The surface this binder covers is largely hydrophobic: one face of a helix, the neighboring strands, and loops rich in proline and leucine. It belongs to an SRPBCC family protein from Flexivirga.

Target sequence: MSDVVLVQESSASVARLWQVATDWPGHSRFFPLTTVRVDAGSPGVDLRLHATTRIGPLRLHDPMVVTRWSPPGERGSCELRKTGRILGGRTLLEVEPVGAGSRLRWTTDVGPAPHWLRRLAVPVAKVSAIPLYRHVVRAIAREAEHD

The binder is a 77-residue minibinder with three helices.

Starting sequence: NLKEEAKDLAEILEELIKVAKSSGKSNSALLKALKDAYKMADDFRSSSDGDGEESEEKIVQIAQAAHAFYFILFELQ

Nothing here is measured: the structures are predicted, and each effect on binding is a computed judgment of the modelled interface. Each mutant is compared with its parent, the best design so far. Target residues are called out as such, and all others are the binder's.

What does D8->K + L9->Y + Q61->K + F69->M do, across helices 1 and 3? The modelled interface deteriorates. K8 nearly lets go of target V127, although Y9 adds a hydrogen bond to that residue's backbone. K61 gains target P32, and M69 keeps the old contacts. Elsewhere E5 loses its salt bridge to target R134, a plausible cost, though no single mutation can be blamed.

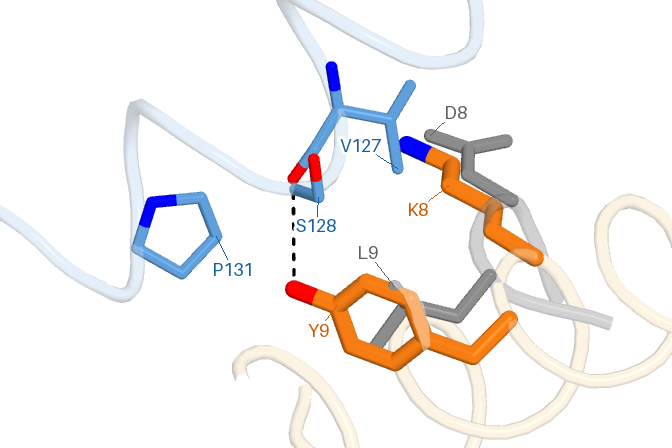
L9->Y and D8->K beside target V127 and S128, with old side chains gray, new ones orange and target residues blue. Here and below, any dashes link polar atoms that lie close in one sampled model; a bond that most other predictions lack is treated as absent in the text.

How does a charge reversal in helix 3, E75->K, fare? It makes the modelled interface deteriorate. The glutamate only grazes the target, whereas the lysine rests on target I86. Meanwhile F71 and F74 both lose that isoleucine, suggesting that lysine displaces better hydrophobic partners.

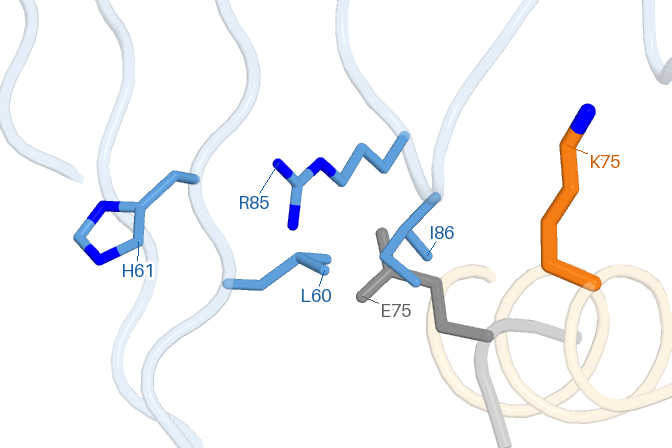
E75->K near target L60, R85 and I86.

What happens with I12->W in helix 1? The modelled interface deteriorates sharply. Isoleucine fits against target P123, V124 and V127, while tryptophan meets target L120, V124 and S128. The big ring probably cannot sit in the same spot along the target helix.

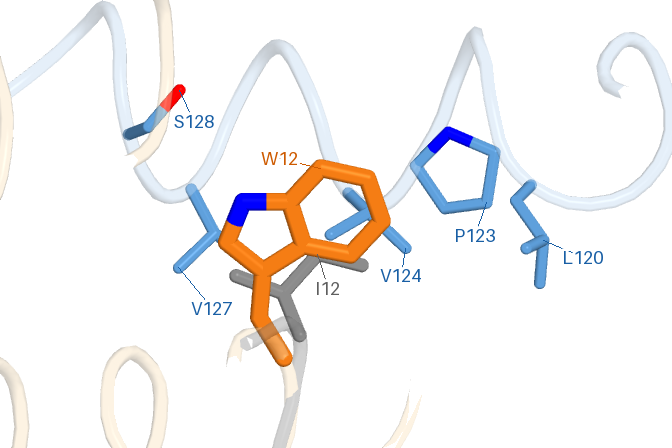
I12->W against target L120, P123, V124, V127 and S128.

And E15->Q + A66->R + A68->L + Q77->L? The deterioration is large, leaving no reliable model of the complex. In the parent, E15 forms a salt bridge with target R119, Q77 touches target P114 and W116, and both helix 3 alanines skim the surface. Enlarging those alanines may cause crowding.

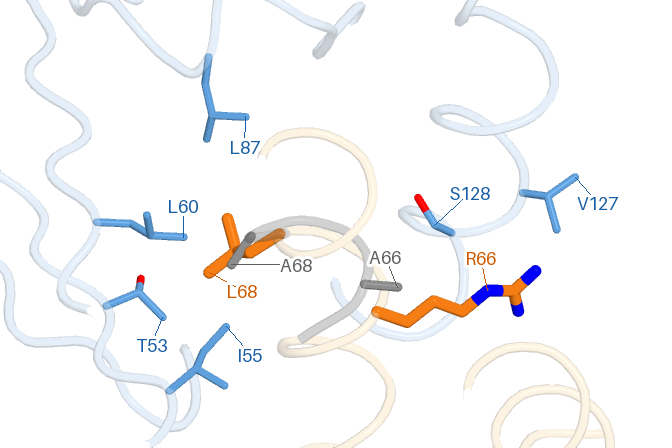
A68->L and A66->R with target T53, I55, L60 and S128.

What comes of Q64->A in helix 3? The modelled interface improves, and this mutant becomes the parent. Glutamine hydrogen-bonds to target T34 and the backbone of target P32, and also touches target L132; alanine keeps only a contact with the proline. Lost contacts do not explain a gain, but a small residue may let the helix settle more comfortably.

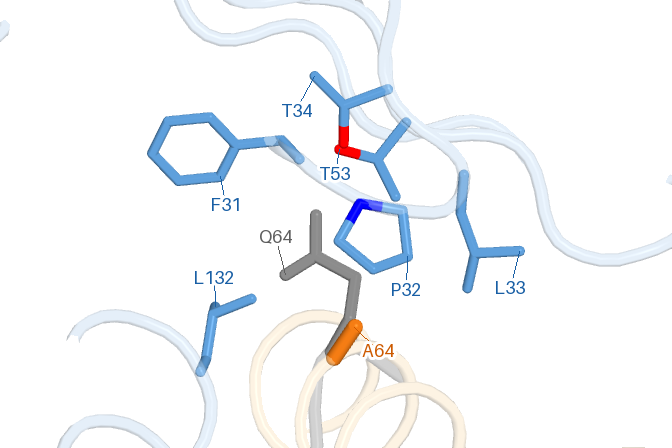
Q64->A beside target P32, T34 and L132.

Does F74->V, late in helix 3, make a difference? The modelled interface is essentially unchanged, so the parent stays. Valine retains target P114 and L117 while giving up target I86, P112 and A113. The ring's extra reach appears dispensable here.

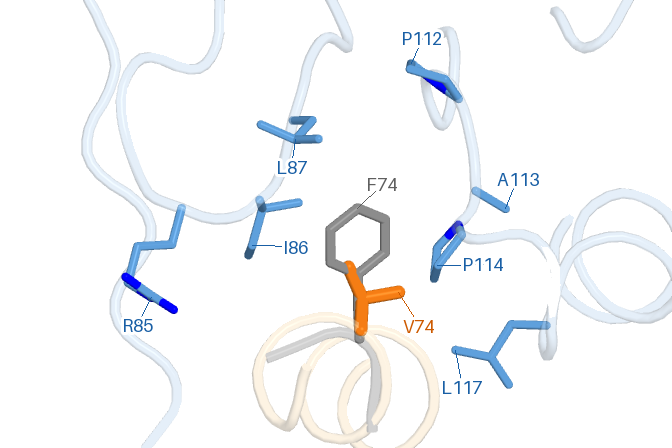
F74->V among target I86, P112, P114 and L117.

What about Q61->Y, earlier in that helix? Here the modelled interface deteriorates greatly. Glutamine only brushes target P32 and L33, and tyrosine leans on the latter. Farther along, F71 trades target I86 for L87 and E75 leaves target L60, hinting that the added bulk shifts the helix.

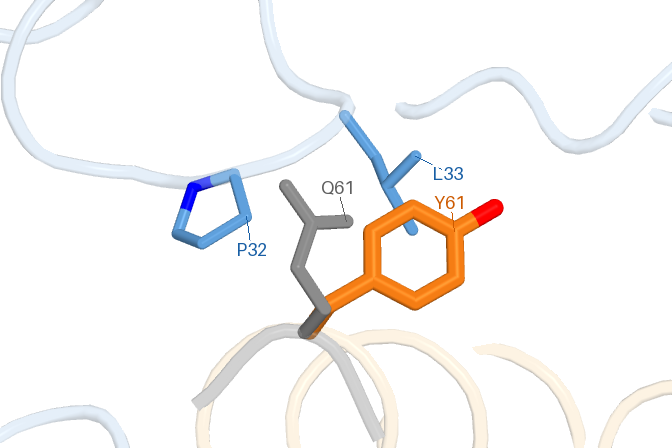
Q61->Y next to target P32 and L33.

Where does L9->M + A63->E + A65->E + L73->D lead? To a severe deterioration of the modelled interface, with no trustworthy placement of the binder. The parent's L9 and A63 lie against target S128, A65 is near target L33 and I55, and L73 meets target L117. Three new carboxylates on helix 3 probably suit this oily surface poorly.

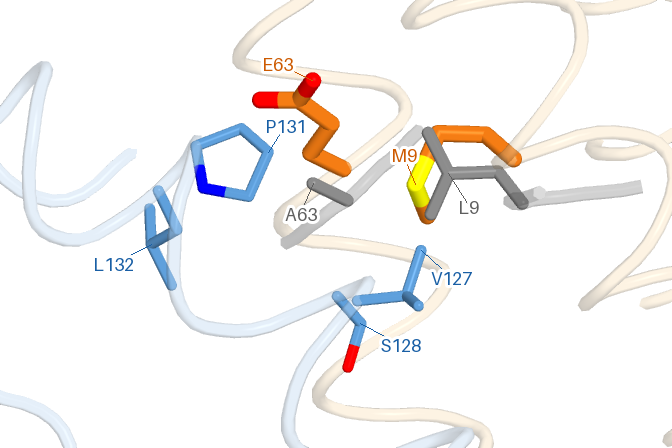
A63->E and L9->M with target V127, S128 and P131.

What follows from S23->L + A33->E + F71->Y + L73->V, spanning all three helices? The modelled interface holds level, and the mutations are not kept. Y71 adds a hydrogen bond to the backbone of target V110, and E33 reaches target I55, P57 and L58. Position 23 loses target W116 and V73 recedes from target L117, so gains and losses may cancel.

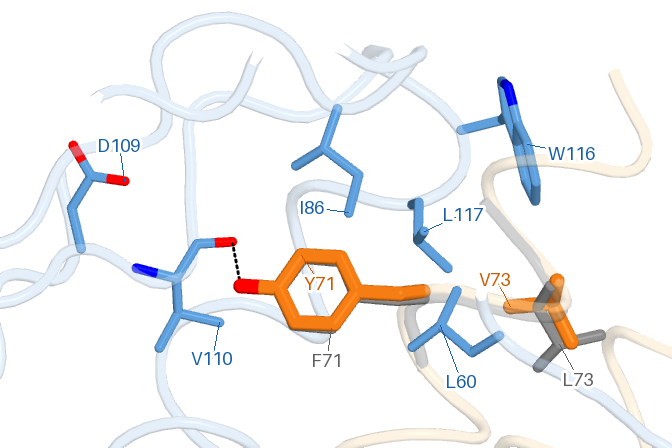
F71->Y and L73->V near target L60, I86, V110 and L117.

How about E56->D + A68->L + F69->H + Y70->F, all in helix 3? The modelled interface deteriorates badly, and the binder's position becomes uncertain. In the parent, E56 has no stable partner, F69 covers target I55, and Y70 spans target L117, L120, A121 and V124. Polarity at 69 or bulk at 68, near the target strands, could be responsible.

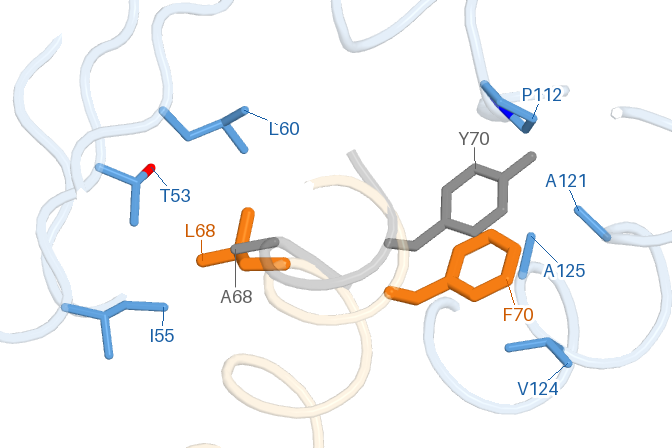
Y70->F and A68->L with target T53, L60, A121 and V124.

What is the effect of V60->D in helix 3? A steep deterioration of the modelled interface. Valine touches target P32 and H135; aspartate hydrogen-bonds to the histidine but abandons the proline, and helix 1 loses contacts too. Partly burying a charge likely costs more than the new bond repays.

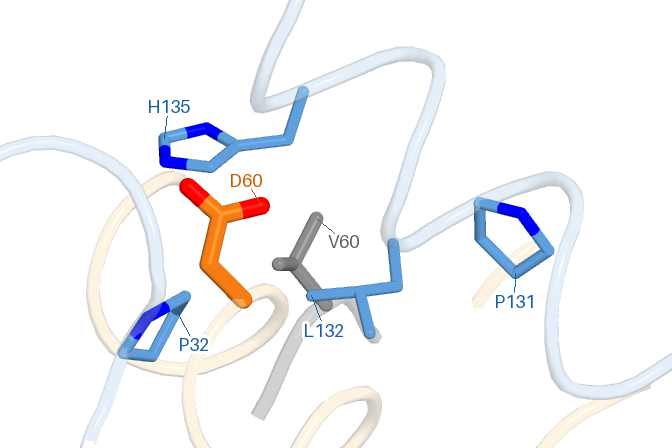
V60->D beside target P32 and H135.

What does D8->I + V60->Q + A64->L + Y70->A bring? The modelled interface deteriorates so far that no dependable arrangement emerges. The parent's D8 touches target V127, while V60 and A64 share target P32. Longer side chains may crowd that proline, and alanine at 70 presumably covers far less of the target helix, but these effects cannot be separated.

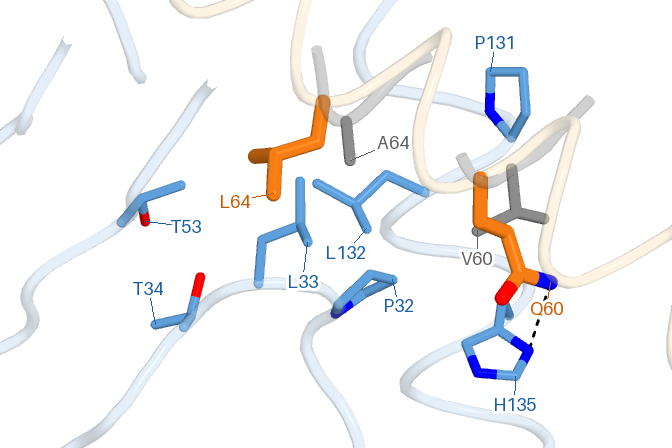
A64->L and V60->Q around target P32, L132 and H135.

And if the mutation is A65->Q, midway along helix 3? The modelled interface stays about the same, and the parent is retained. Glutamine reaches target L33 and I55, which alanine hardly meets, and Q77 gains a hydrogen bond to target W116. There seems to be room here, but little reward for filling it.

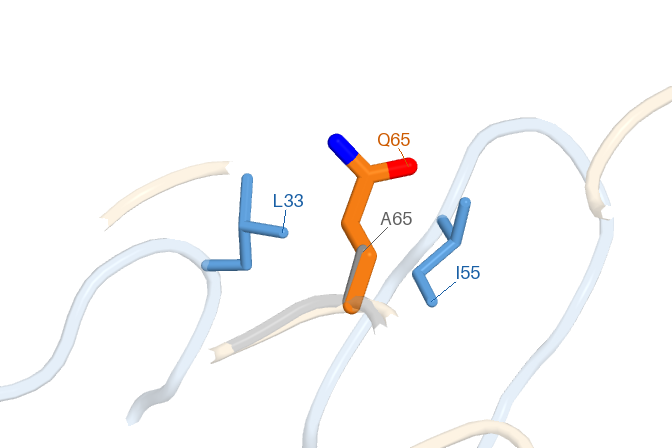
A65->Q beside target L33 and I55.

How does V19->F + A68->W + L73->M + E75->N turn out? The modelled interface deteriorates heavily. W68 presses on target T53, L60 and L87, and position 75 moves from target L60 to I86. Positions 19 and 73 lose their partners, and D8 and L9 leave target V127. The tryptophan may act as a wedge that lifts helix 1.

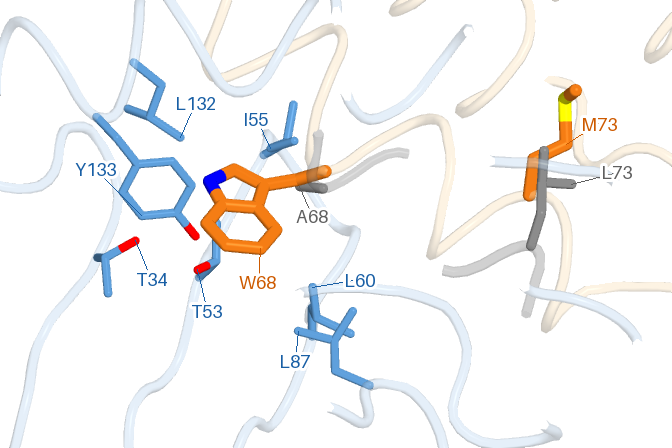
A68->W and L73->M with target T53, L60 and L87.

What of L16->F + F71->A + L73->I + F74->Y, in helices 1 and 3? The modelled interface deteriorates. F16 adds target V124, but A71 loses target I86, I73 leaves target L117, and Y74 exchanges target P112 and A113 for W116. Removing the ring at 71 may leave a hydrophobic patch underfilled, though no mutant tests this alone.

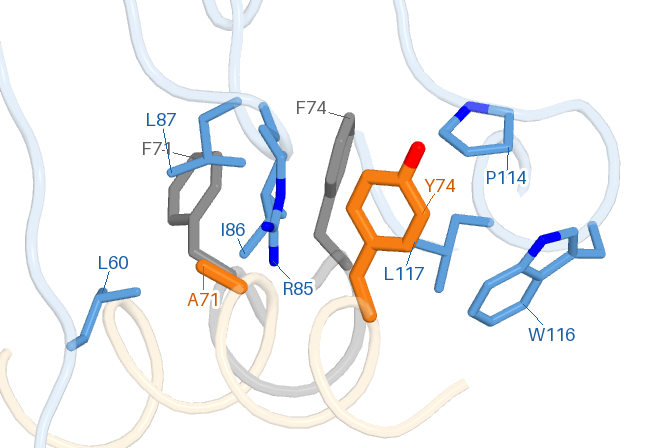
F74->Y and F71->A near target L60, I86, L87 and W116.

What results from I12->V + E56->D + Y70->F + L73->Y? The modelled interface deteriorates by a wide margin. V12 loses target P123, F70 slides from target L117 and L120 toward A125, and neither D56 nor Y73 holds a lasting contact. E15 also loses its salt bridge. Coverage of the target helix thins, but the contacts single out no cause.

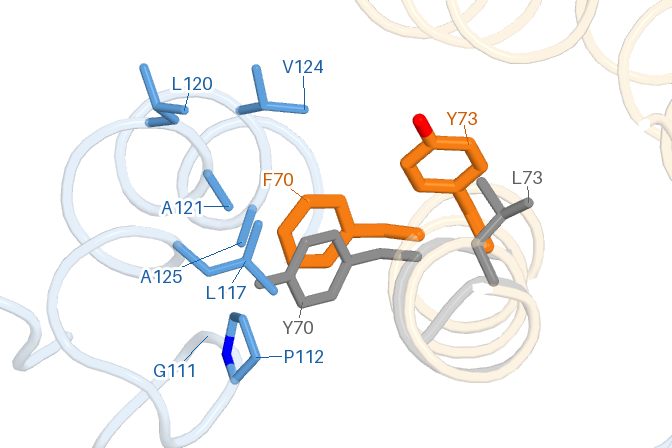
Y70->F and L73->Y along target L117, A121, V124 and A125.

What happens with E15->W + A64->N + A65->P + Y70->R, in helices 1 and 3? The modelled interface deteriorates drastically, and the binder cannot be placed with confidence. In the parent, E15 pairs with target R119, A64 rests on target P32, and Y70 lies along nonpolar residues of the target helix. Proline at 65 probably disrupts helix 3, and arginine at 70 would bring a charge to that oily patch, though neither is tested alone.

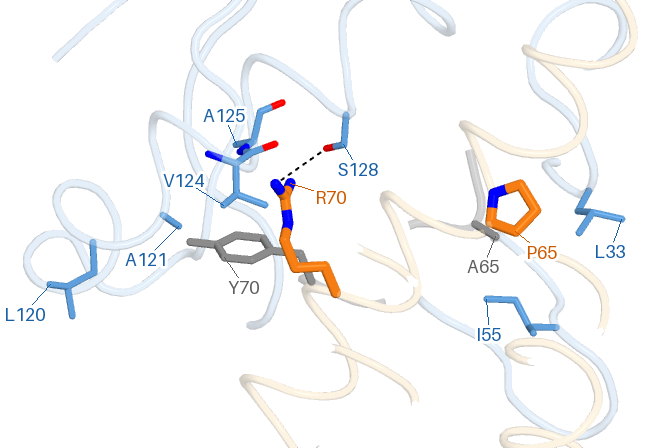
Y70->R and A65->P with target L33, I55, L120 and V124.

How does E15->D + F69->L + Y70->L + L73->V compare? The modelled interface improves, and all four mutations pass into the new parent. D15 gives up the salt bridge to target R119, V73 leaves target L117, and L69 keeps target I55. L70 sits on target V124 and A125, while H67 gains target A125 and a hydrogen bond to target S128. Compact leucines may seat helix 3 better, but the credit belongs to the set.

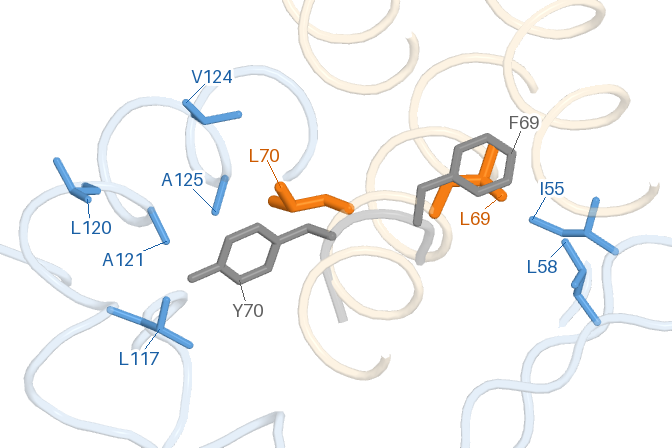
Y70->L and F69->L near target I55, L58, V124 and A125.

And L30->I + A33->L + A63->I + F74->R, in helices 2 and 3? The modelled interface deteriorates greatly, with no convincing fit between the two proteins. The parent's L30 touches target L58, A33 is close by, A63 lies against target S128 and P131, and F74 meets target I86 and A121. Isoleucine may be too bulky at 63, and arginine likely suits the nonpolar partners of 74 poorly.

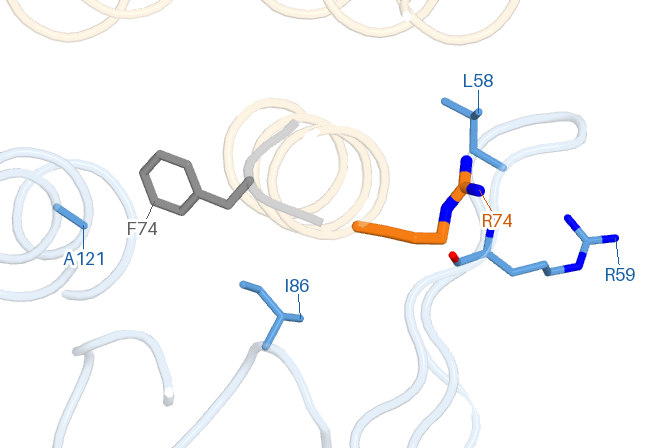
F74->R, laid onto the parent's pose, near target L58, R59, I86 and A121.

The best design overall carries E15->D + Q64->A + F69->L + Y70->L + L73->V. Its interface is modelled with confidence and improves greatly on that of the starting design.

Final sequence: NLKEEAKDLAEILEDLIKVAKSSGKSNSALLKALKDAYKMADDFRSSSDGDGEESEEKIVQIAAAAHALLFIVFELQ

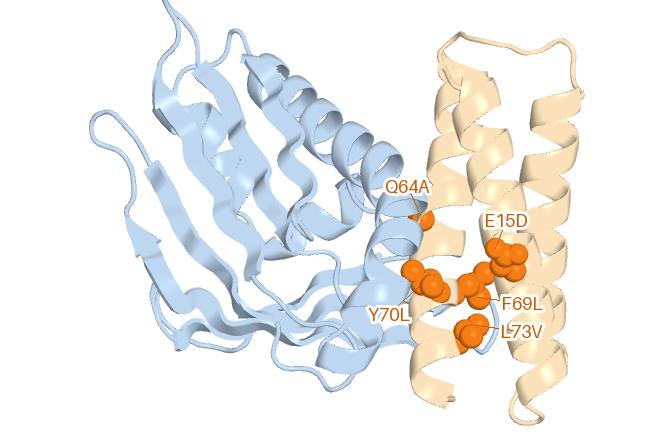
The whole final complex, with the target pale blue, the binder pale orange and the side chains that differ from the start as orange spheres.

So what does this target want from a binder? The predictions favor a mostly nonpolar face on helix 3. It has valine at 60 against target P32 and H135, and small residues at 63, 64 and 68, with the clearest evidence at 64. H67 hydrogen-bonds to target S128, leucines at 69 and 70 meet target I55 and V124, and an aromatic ring at 71 covers target L60 and I86, supported by I72 and F74. On helix 1, medium-sized aliphatic residues at 9 and 12 lie along the target helix, and E5 pairs with target R134.

The predictions disfavor large rings at 12 and 61, aspartate at 60 and lysine at 75. With less certainty, because these changes come only in groups, they also argue against bulk at 63, 64 or 68, charges at 63, 70, 73 or 74, and proline within helix 3. On this surface, a close hydrophobic fit appears to matter more for predicted binding than extra hydrogen bonds or salt bridges.